Q: The target is a Fur family transcriptional regulator from Eubacteriales.

Target sequence: MDLETYLRKSNIKITKGRLNILQILLNSEDALSVDYIYEQCRKKELPIDLSTVYRTMDMFENKSLVDKFDLGDGKYNYKLKKEIHKHTLECCLCHKEVEIDCPMVQIEQIIKNKTGFTLMEHELKIKGVCDECKSASK

Starting minibinder: SLPERVALRMLDKMRGFDKSAIKRYFEEMIRYLERIERALERMGSKGAREVIPIVREWIRTYRDAIRKYLN

This is the structural model for those sequences.
Amino acid sequence: MDLETYLRKSNIKITKGRLNILQILLNSEDALSVDYIYEQCRKKELPIDLSTVYRTMDMFENKSLVDKFDLGDGKYNYKLKKEIHKHTLECCLCHKEVEIDCPMVQIEQIIKNKTGFTLMEHELKIKGVCDECKSASK
Amino acid sequence: SLPERVALRMLDKMRGFDKSAIKRYFEEMIRYLERIERALERMGSKGAREVIPIVREWIRTYRDAIRKYLN
């Protein structure tokens, strides 16, 4: 995965700190707390403070780069949003697409916490007709 | 509840498409959840038994959404 392209597509200015945080997220199969991400940055001698990590994760979540989880431990954990959870509706006439956040992310995390089982790739694309094309055909 | 809120958010996101396409999406989610339920039943662990009711609630919620909004 090209992390610079990922940030650029999301209209996020590229910084060394942001790239390193994304790499930490990419290397993990688990959702990570801000404290854990900060500790990993410190081990790499990245000059970034805890408040900046918090702000970065808020920005990443707002831009839909990460999923945010409440795992019941009194703090939020974050995981990189991956294409394998991509759900799309496409109009078969005009080919516009609507992307849907996968509802299975929540259940997948609960299953992992309770059983240790990790669910594998899941992609879904549904074709239909959008209201604009439907109206034009009548 | 969480599954109801998720279902309503999905309906809102898909509002610009025909009902049959939206219904097919919910039906695919139900089929996926049913496969998960069967896998958890085969596991038989304490953790799996704790999750099965949660999965069943999501299935019921999506079936209810189809009945209410997508027929």
């Amino acid at each position: 995965m090209d992390l610079e392209t990922y940030l650029r597509k999301s209209n996020i200015k590229i910084t060394k700190g942001r790239l390193n945080i994304l790499q930490i997220l990419l290397n993990s199969e688990d959702a990570l707390s801000v404290d854990y991400i900060y500790e990993q940055c410190r081990k790499k001698e990245l000059p970034i403070d805890l408040s900046t990590v918090y702000r970065t994760m808020d920005m990443f979540e707002n831009k839909s780069l990460v999923d945010k989880f409440d795992l019941g431990d009194g703090k939020y954990n974050y995981k990189l949003k991956k294409e394998i959870h991509k759900h799309t509706l496409e109009c078969c006439l005009c080919h516009k697409e609507v992307e849907i956040d996968c509802p299975m992310v929540q259940i997948e995390q609960i299953i992992k916490n309770k059983t240790g089982f990790t669910l594998m790739e899941h992609e879904l694309k549904i074709k239909g007709v959008c209201d604009e094309c439907k109206s034009a055909s009548k | 509840s969480l599954p109801e809120r998720v279902a309503l958010r999905m309906l809102d996101k898909m509002r610009g498409f025909d009902k049959s396409a939206i219904k097919r999406y919910f039906e695919e989610m139900i089929r996926y959840l049913e496969r998960i339920e069967r896998a958890l039943e085969r596991m038989g662990s304490k953790g799996a038994r704790e999750v099965i009711p949660i999965v069943r609630e999501w299935i019921r919620t999506y079936r209810d959404a189809i009945r209410k909004y997508l027929n």

A: All structures and effects on binding here are computed predictions, not measurements.

Q: Binder loop residue Phe17 rests against target Leu89, Glu90, Cys91, Val98 and Cys130, and Val51 in helix 3 touches target Lys114. What's the verdict on Phe17Glu + Val51Ile?

A: Unfavorable: predicted binding is weaker, with no reliable bound arrangement. A charge in that largely nonpolar patch may be costly, but the replacements aren't separated.

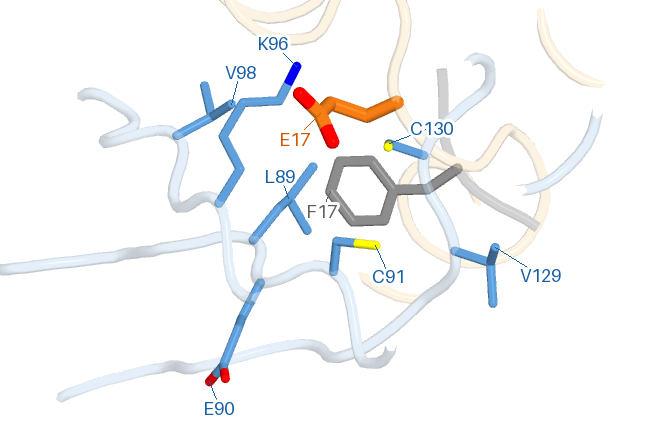
Phe17Glu near target Leu89, Val98 and Cys130, with the old side chain gray, the new one orange and target residues blue. In every panel, a dashed line is a polar contact in that particular model; the discussion ignores those that don't recur across predictions.

Q: What is the impact of Phe17Lys alone, at that same patch?

A: Predicted binding strength decreases, and the binder's placement is uncertain. Both charges have now appeared in weaker designs, suggesting that the patch prefers a nonpolar ring.

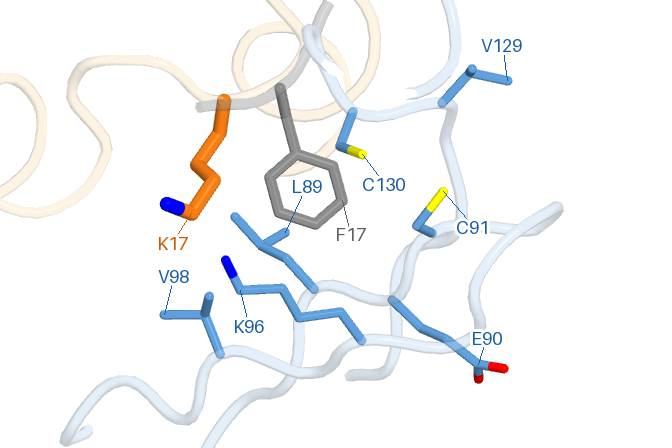
Phe17Lys near target Leu89, Glu90 and Val98.

Q: Tyr25, in binder helix 2, hydrogen-bonds to target His87 and nestles among Leu89, Ile100, Leu124 and Ile126. Tyr62, in helix 3, grazes target Pro103 and Met104. Does Tyr25Leu + Tyr62Phe tend to improve or spoil binding?

A: It tends to spoil predicted binding, and no dependable complex emerges. Leucine may fill the ring's space poorly, though Tyr62Phe could contribute.

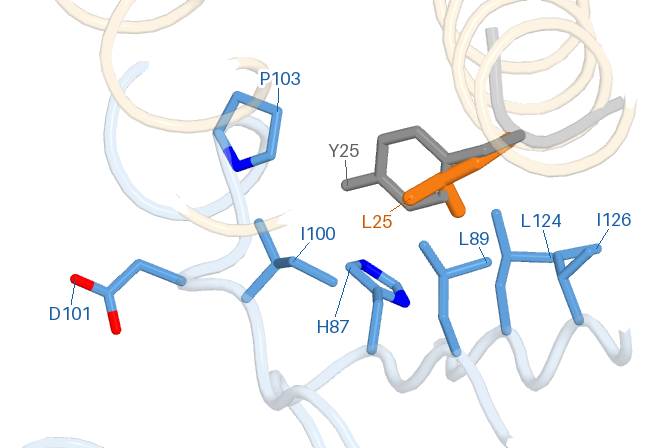
Tyr25Leu near target His87, Ile100 and Ile126.

Q: Binder loop residue Asp18 hydrogen-bonds to the backbone of target Val129. How does Asp18Val + Tyr25Ile alter recognition?

A: Modelled recognition worsens greatly, leaving no trustworthy contacts. Valine cannot hydrogen-bond through its side chain, and isoleucine lacks the ring; either loss could matter.

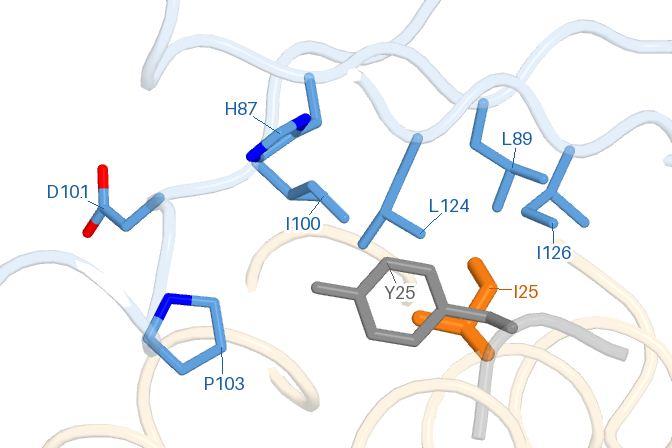
Tyr25Ile near target His87, Leu89 and Leu124.

Q: Does Tyr25Asn + Val51Ala, shrinking the side chains facing target His87 and Lys114, weaken the interaction?

A: Yes, it is predicted to, and the binder finds no clear position. Both replacements remove nonpolar surface, a plausible cause. The starting design remains the current lead.

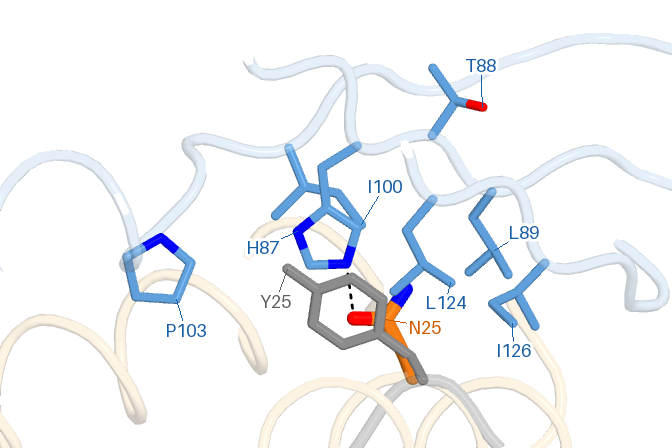
Tyr25Asn near target His87, Ile100 and Leu124.

Q: Tyr32, in binder helix 2, touches target Met104 and His122 and hydrogen-bonds to Glu108. Would Tyr32Arg leave binding unaffected?

A: No, predicted binding rises. Arg32 trades those contacts for a salt bridge with target Glu121, and binder Ile54 gains contact with target Ile107. A positive charge probably suits this acidic area. Tyr32Arg enters the current lead.

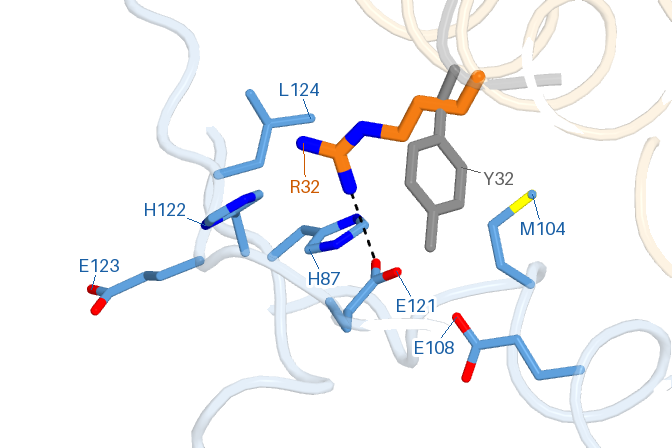
Tyr32Arg near target Glu108, Glu121 and His122.

Q: In the current lead, Tyr25 still hydrogen-bonds to target His87, and Trp58 in helix 3 touches target Gln106. What's the verdict on Tyr25Phe + Trp58Met?

A: Favorable: stronger predicted binding, so both carry forward. Phe25 loses the hydrogen bond but stays against target His87, Ile100, Leu124 and Ile126, suggesting that the ring matters more than the hydroxyl. Flexible Met58 meets target Ile107. Elsewhere, binder Phe17 gains target Lys96, while binder Met29 loses target His87 and Met104. Neither replacement can be credited alone.

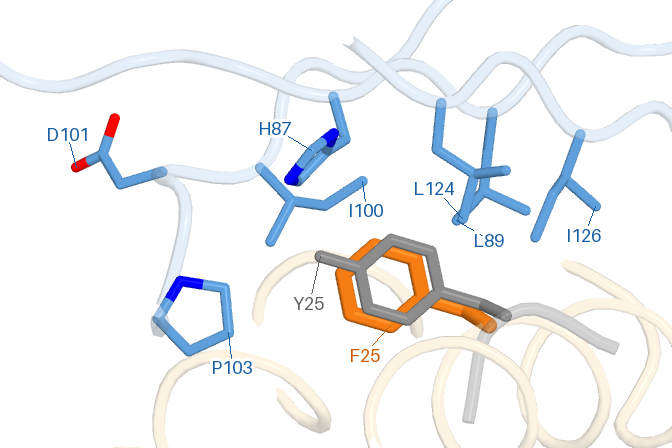
Tyr25Phe near target His87, Ile100, Leu124 and Ile126.

Q: Binder Asp18 holds the backbone of target Val129, and Ile36 in helix 2 touches target Leu119. What is the impact of Asp18Glu + Ile36Leu?

A: Predicted binding strength decreases sharply. Glu18 keeps the backbone-to-backbone bond and touches target Val129 and Lys134, but loses the side-chain hydrogen bond. Leu36 reaches target Ile107 and Ile111 as well as Leu119. These contacts don't readily explain so large a drop.

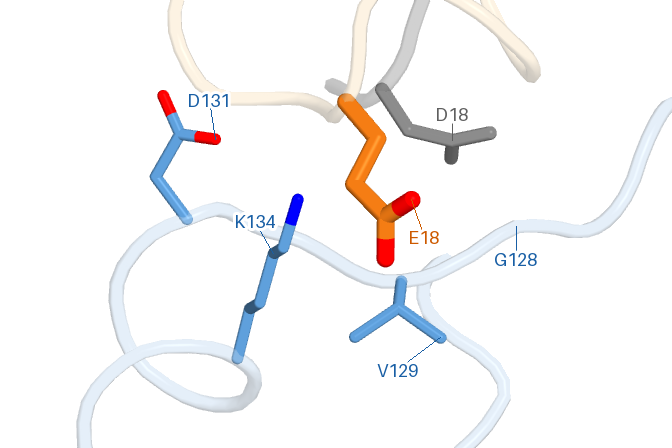
Asp18Glu near target Val129 and Lys134.

Q: Does Ile36Arg, at that position beside target Leu119, tend to improve or spoil binding?

A: It tends to improve predicted binding. Arg36 lies along target Met104, Ile111 and Leu119 and forms salt bridges with Glu108 and Glu121, while binder Ala39 gains target Phe117. Arginine's long stem probably suits the nonpolar surface while its tip reaches the acids. It joins the current lead.

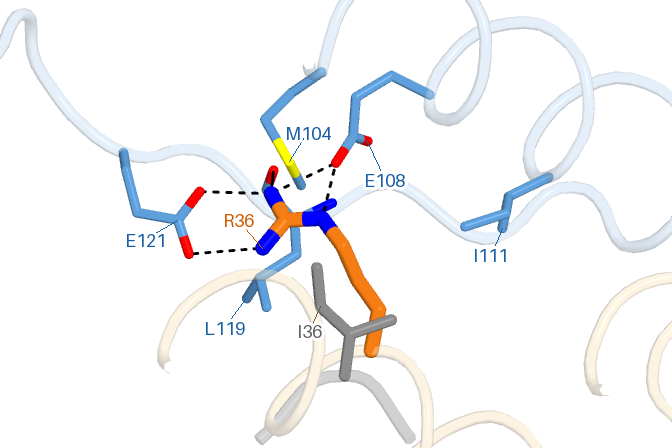
Ile36Arg near target Glu108, Leu119 and Glu121.

Q: Binder Met58 and Tyr62 now touch target Ile107 and Pro103, respectively. How does Met58Gln + Tyr62Leu alter recognition?

A: Modelled recognition worsens. Gln58 shifts to target Pro103, which Leu62 only brushes. Binder Ile54 also leaves target Ile107 for Ile110, although binder Leu33 picks up Ile107. Poorer coverage of this nonpolar stretch may be responsible, through either replacement.

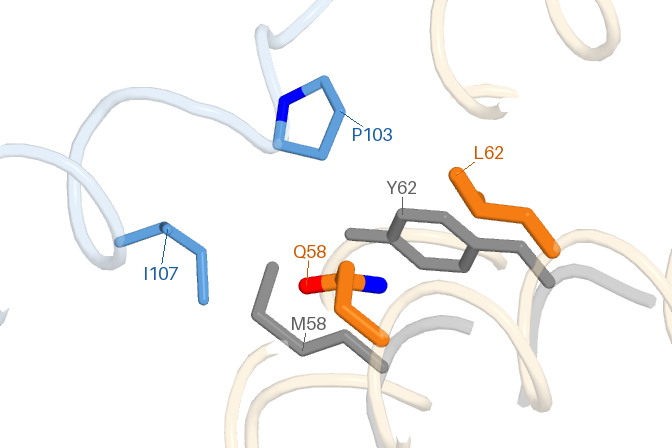
Met58Gln + Tyr62Leu near target Pro103 and Ile107.

Q: Does Asp18Glu alone, at the link to target Val129, weaken the interaction?

A: No, the predicted interaction is essentially unaffected. Here Glu18 preserves the hydrogen bonding to Val129, so either acid seems to serve. That casts suspicion on Ile36Leu in the earlier paired round, though the surrounding design has since changed. The current lead keeps Asp18.

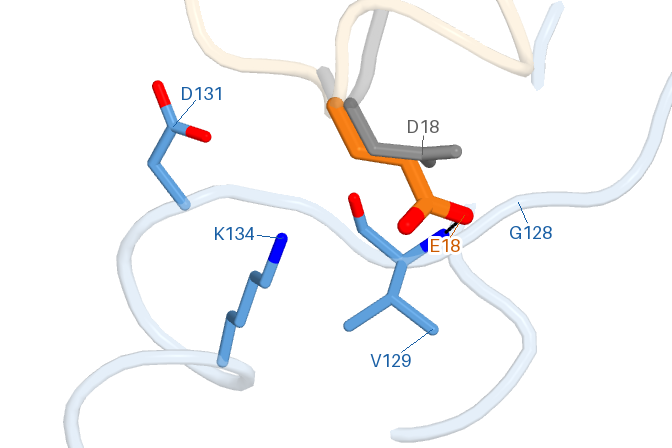
Asp18Glu near target Gly128, Val129 and Asp131.

Q: Binder Arg36 bridges target Glu108 and Glu121. Is it true that Arg36Val would leave binding unaffected?

A: No, binding is expected to drop. Val36 touches only target Leu119. Short and uncharged, it gives up both the salt bridges and the wider packing, which likely explains the decline.

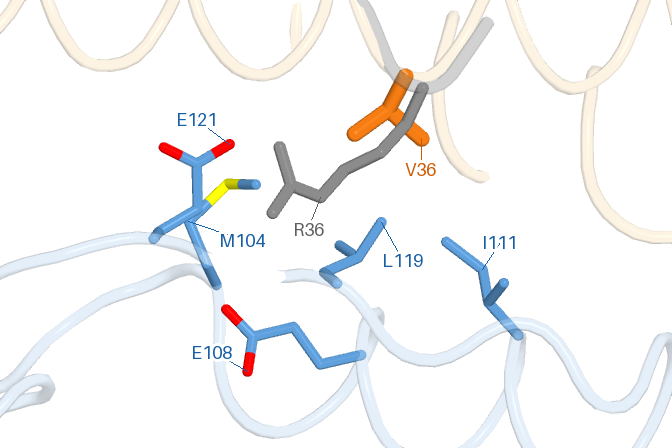
Arg36Val near target Glu108, Leu119 and Glu121.

Q: Binder Val51 sits against target Ile110 and Lys114. What's the verdict on Val51Asp?

A: Strongly unfavorable: predicted binding is much weaker, with no credible docked structure. Despite the nearby lysine, the site is probably nonpolar, making a carboxylate costly to bury.

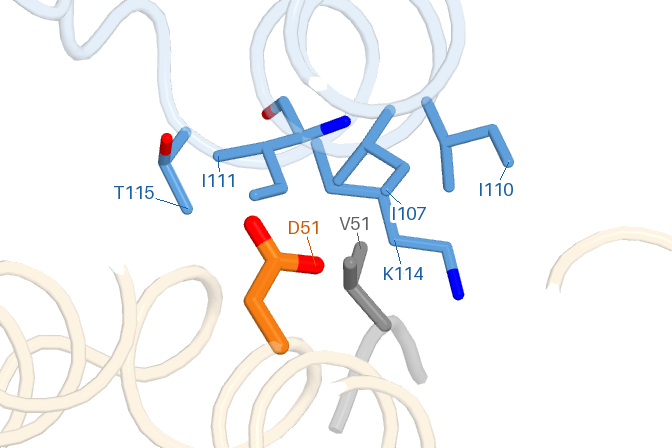
Val51Asp near target Ile110, Ile111 and Lys114.

Q: Met10, in binder helix 1, contacts target Ile100 and Pro103. Ala21, in helix 2, skims target Leu89, Ile126, Lys127 and Gly128. What is the impact of Met10Phe + Ala21Tyr?

A: Computed binding strength falls steeply, and the new contacts can't be read reliably. Either bulky ring might crowd the interface.

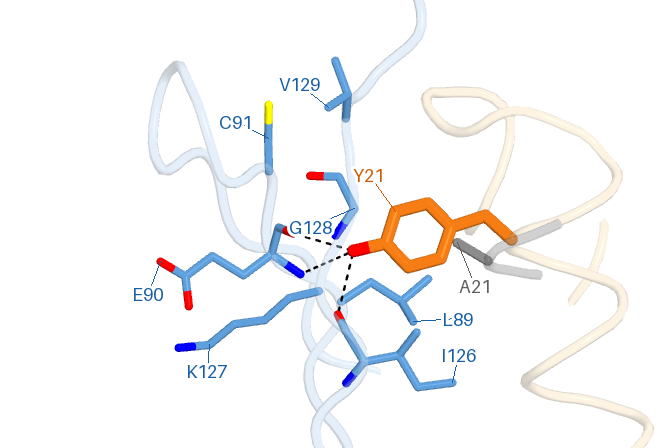
Ala21Tyr near target Leu89, Ile126 and Gly128.

Q: Does Met10Pro, at that contact with target Ile100 and Pro103, tend to improve or spoil binding?

A: It spoils predicted binding badly, leaving the complex poorly defined. Proline removes the long side chain and, lacking a backbone hydrogen-bond donor, probably disrupts helix 1.

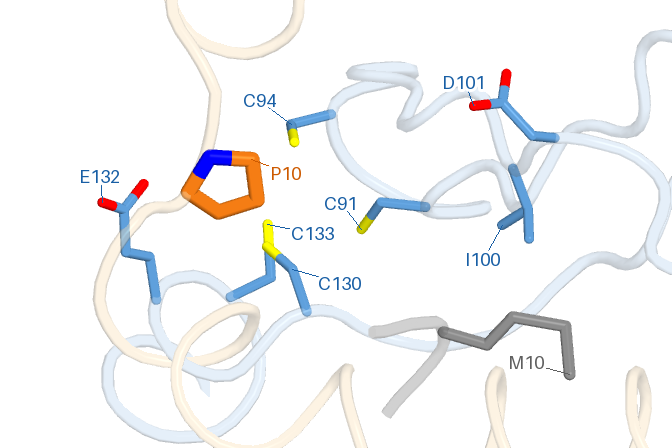
Met10Pro laid onto the earlier design's pose, with target Ile100, Asp101 and Cys130.

Q: Binder Phe25 lies among target His87, Ile100, Leu124 and Ile126. How does Phe25Val alter recognition?

A: Modelled recognition worsens greatly. Val25 touches target Leu89, Ile100 and Ile126 but misses His87 and Leu124. Binder Met10, Arg36 and Ala39 also lose contacts, despite a new salt bridge from binder Lys13 to target Asp101. This single replacement suggests that the ring helps seat the whole binder, consistent with the earlier leucine, isoleucine and asparagine variants.

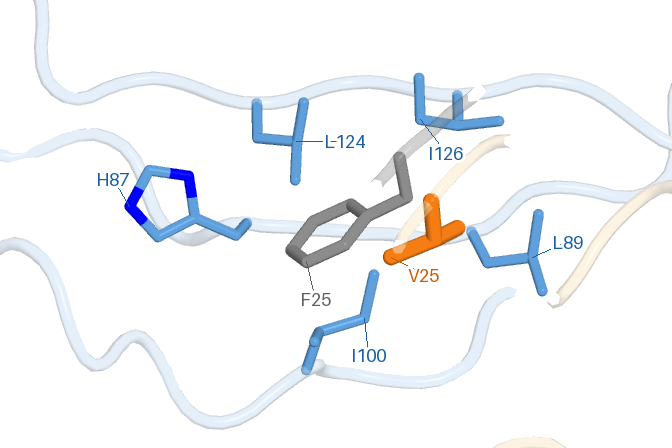
Phe25Val near target His87, Leu89 and Leu124.

Q: Arg9, in binder helix 1, has no lasting target contact. Does Arg9Lys weaken the interaction?

A: No, the predicted interaction is about the same. Lys9 also lacks a steady partner and keeps the charge, so presumably little changes. Arg9 stays.

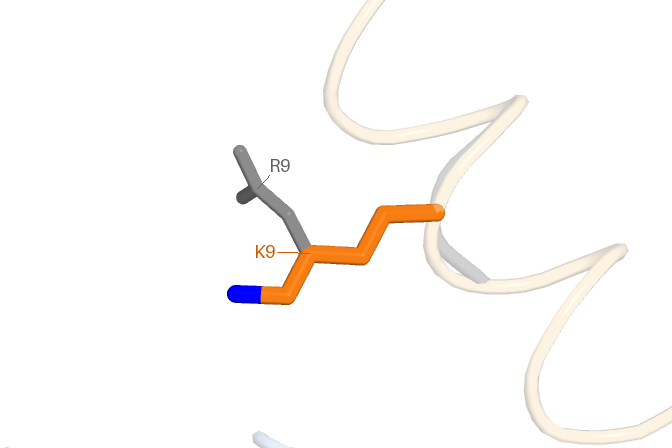
Arg9Lys, with no target residue close enough to draw.

Q: Leu33, in binder helix 2, touches target Met104. Would Leu33Trp leave binding unaffected?

A: No, predicted binding drops heavily. Trp33 reaches target Met104, Ile107 and Glu108, but binder Arg36 and Leu40 lose target Ile111, and binder Val51 shifts from target Ile110 to Ile111. The large ring seems to gain contacts at its neighbors' expense.

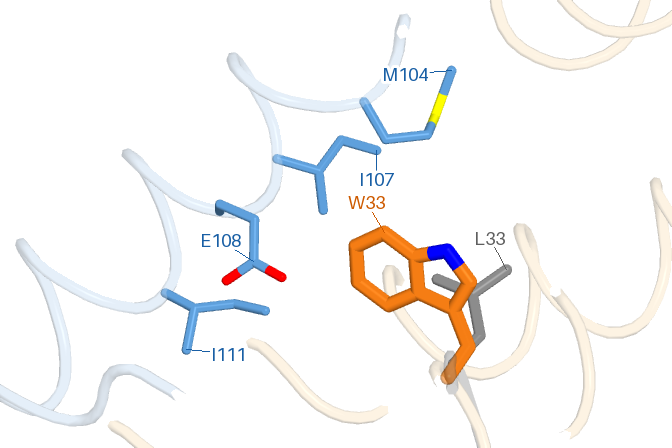
Leu33Trp near target Met104, Ile107, Glu108 and Ile111.

Q: Which design comes out best overall?

A: The one carrying Tyr25Phe + Tyr32Arg + Ile36Arg + Trp58Met. It is predicted to bind far better than the start, with a confidently modelled interface.

Final sequence: SLPERVALRMLDKMRGFDKSAIKRFFEEMIRRLERRERALERMGSKGAREVIPIVREMIRTYRDAIRKYLN

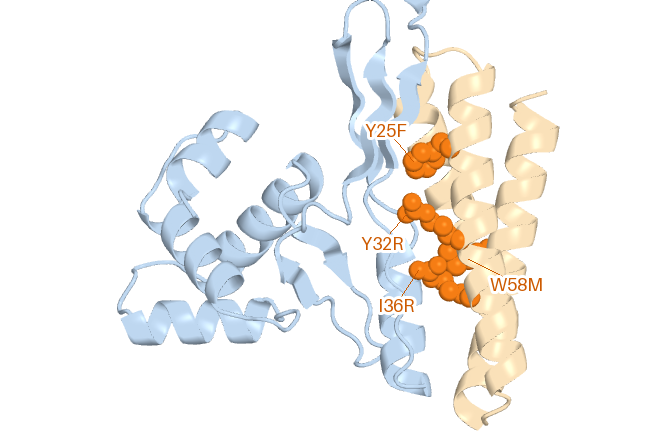
The final complex, with the target pale blue, the binder pale orange and side chains that differ from the start as orange spheres.

Q: What does this target want from a binder?

A: The predictions favor aromatic anchors: binder Phe17 against target Leu89, Val98 and Cys130, and binder Phe25 against target His87, Ile100, Leu124 and Ile126. They also favor arginines at binder positions 32 and 36, near target Glu108 and Glu121. In the final model, Arg36 bridges both acids, while Arg32 touches Glu121 and hydrogen-bonds to the backbone of target His122.

Moderately sized nonpolar side chains at binder positions 10, 33, 51 and 58 appear to suit the target surface from Ile100 to Lys114, and aspartate or glutamate at binder position 18 can hold the backbone of target Val129. The predictions argue against charge at binder position 17, losing the ring at 25, valine at 36, aspartate at 51, proline at 10 and tryptophan at 33.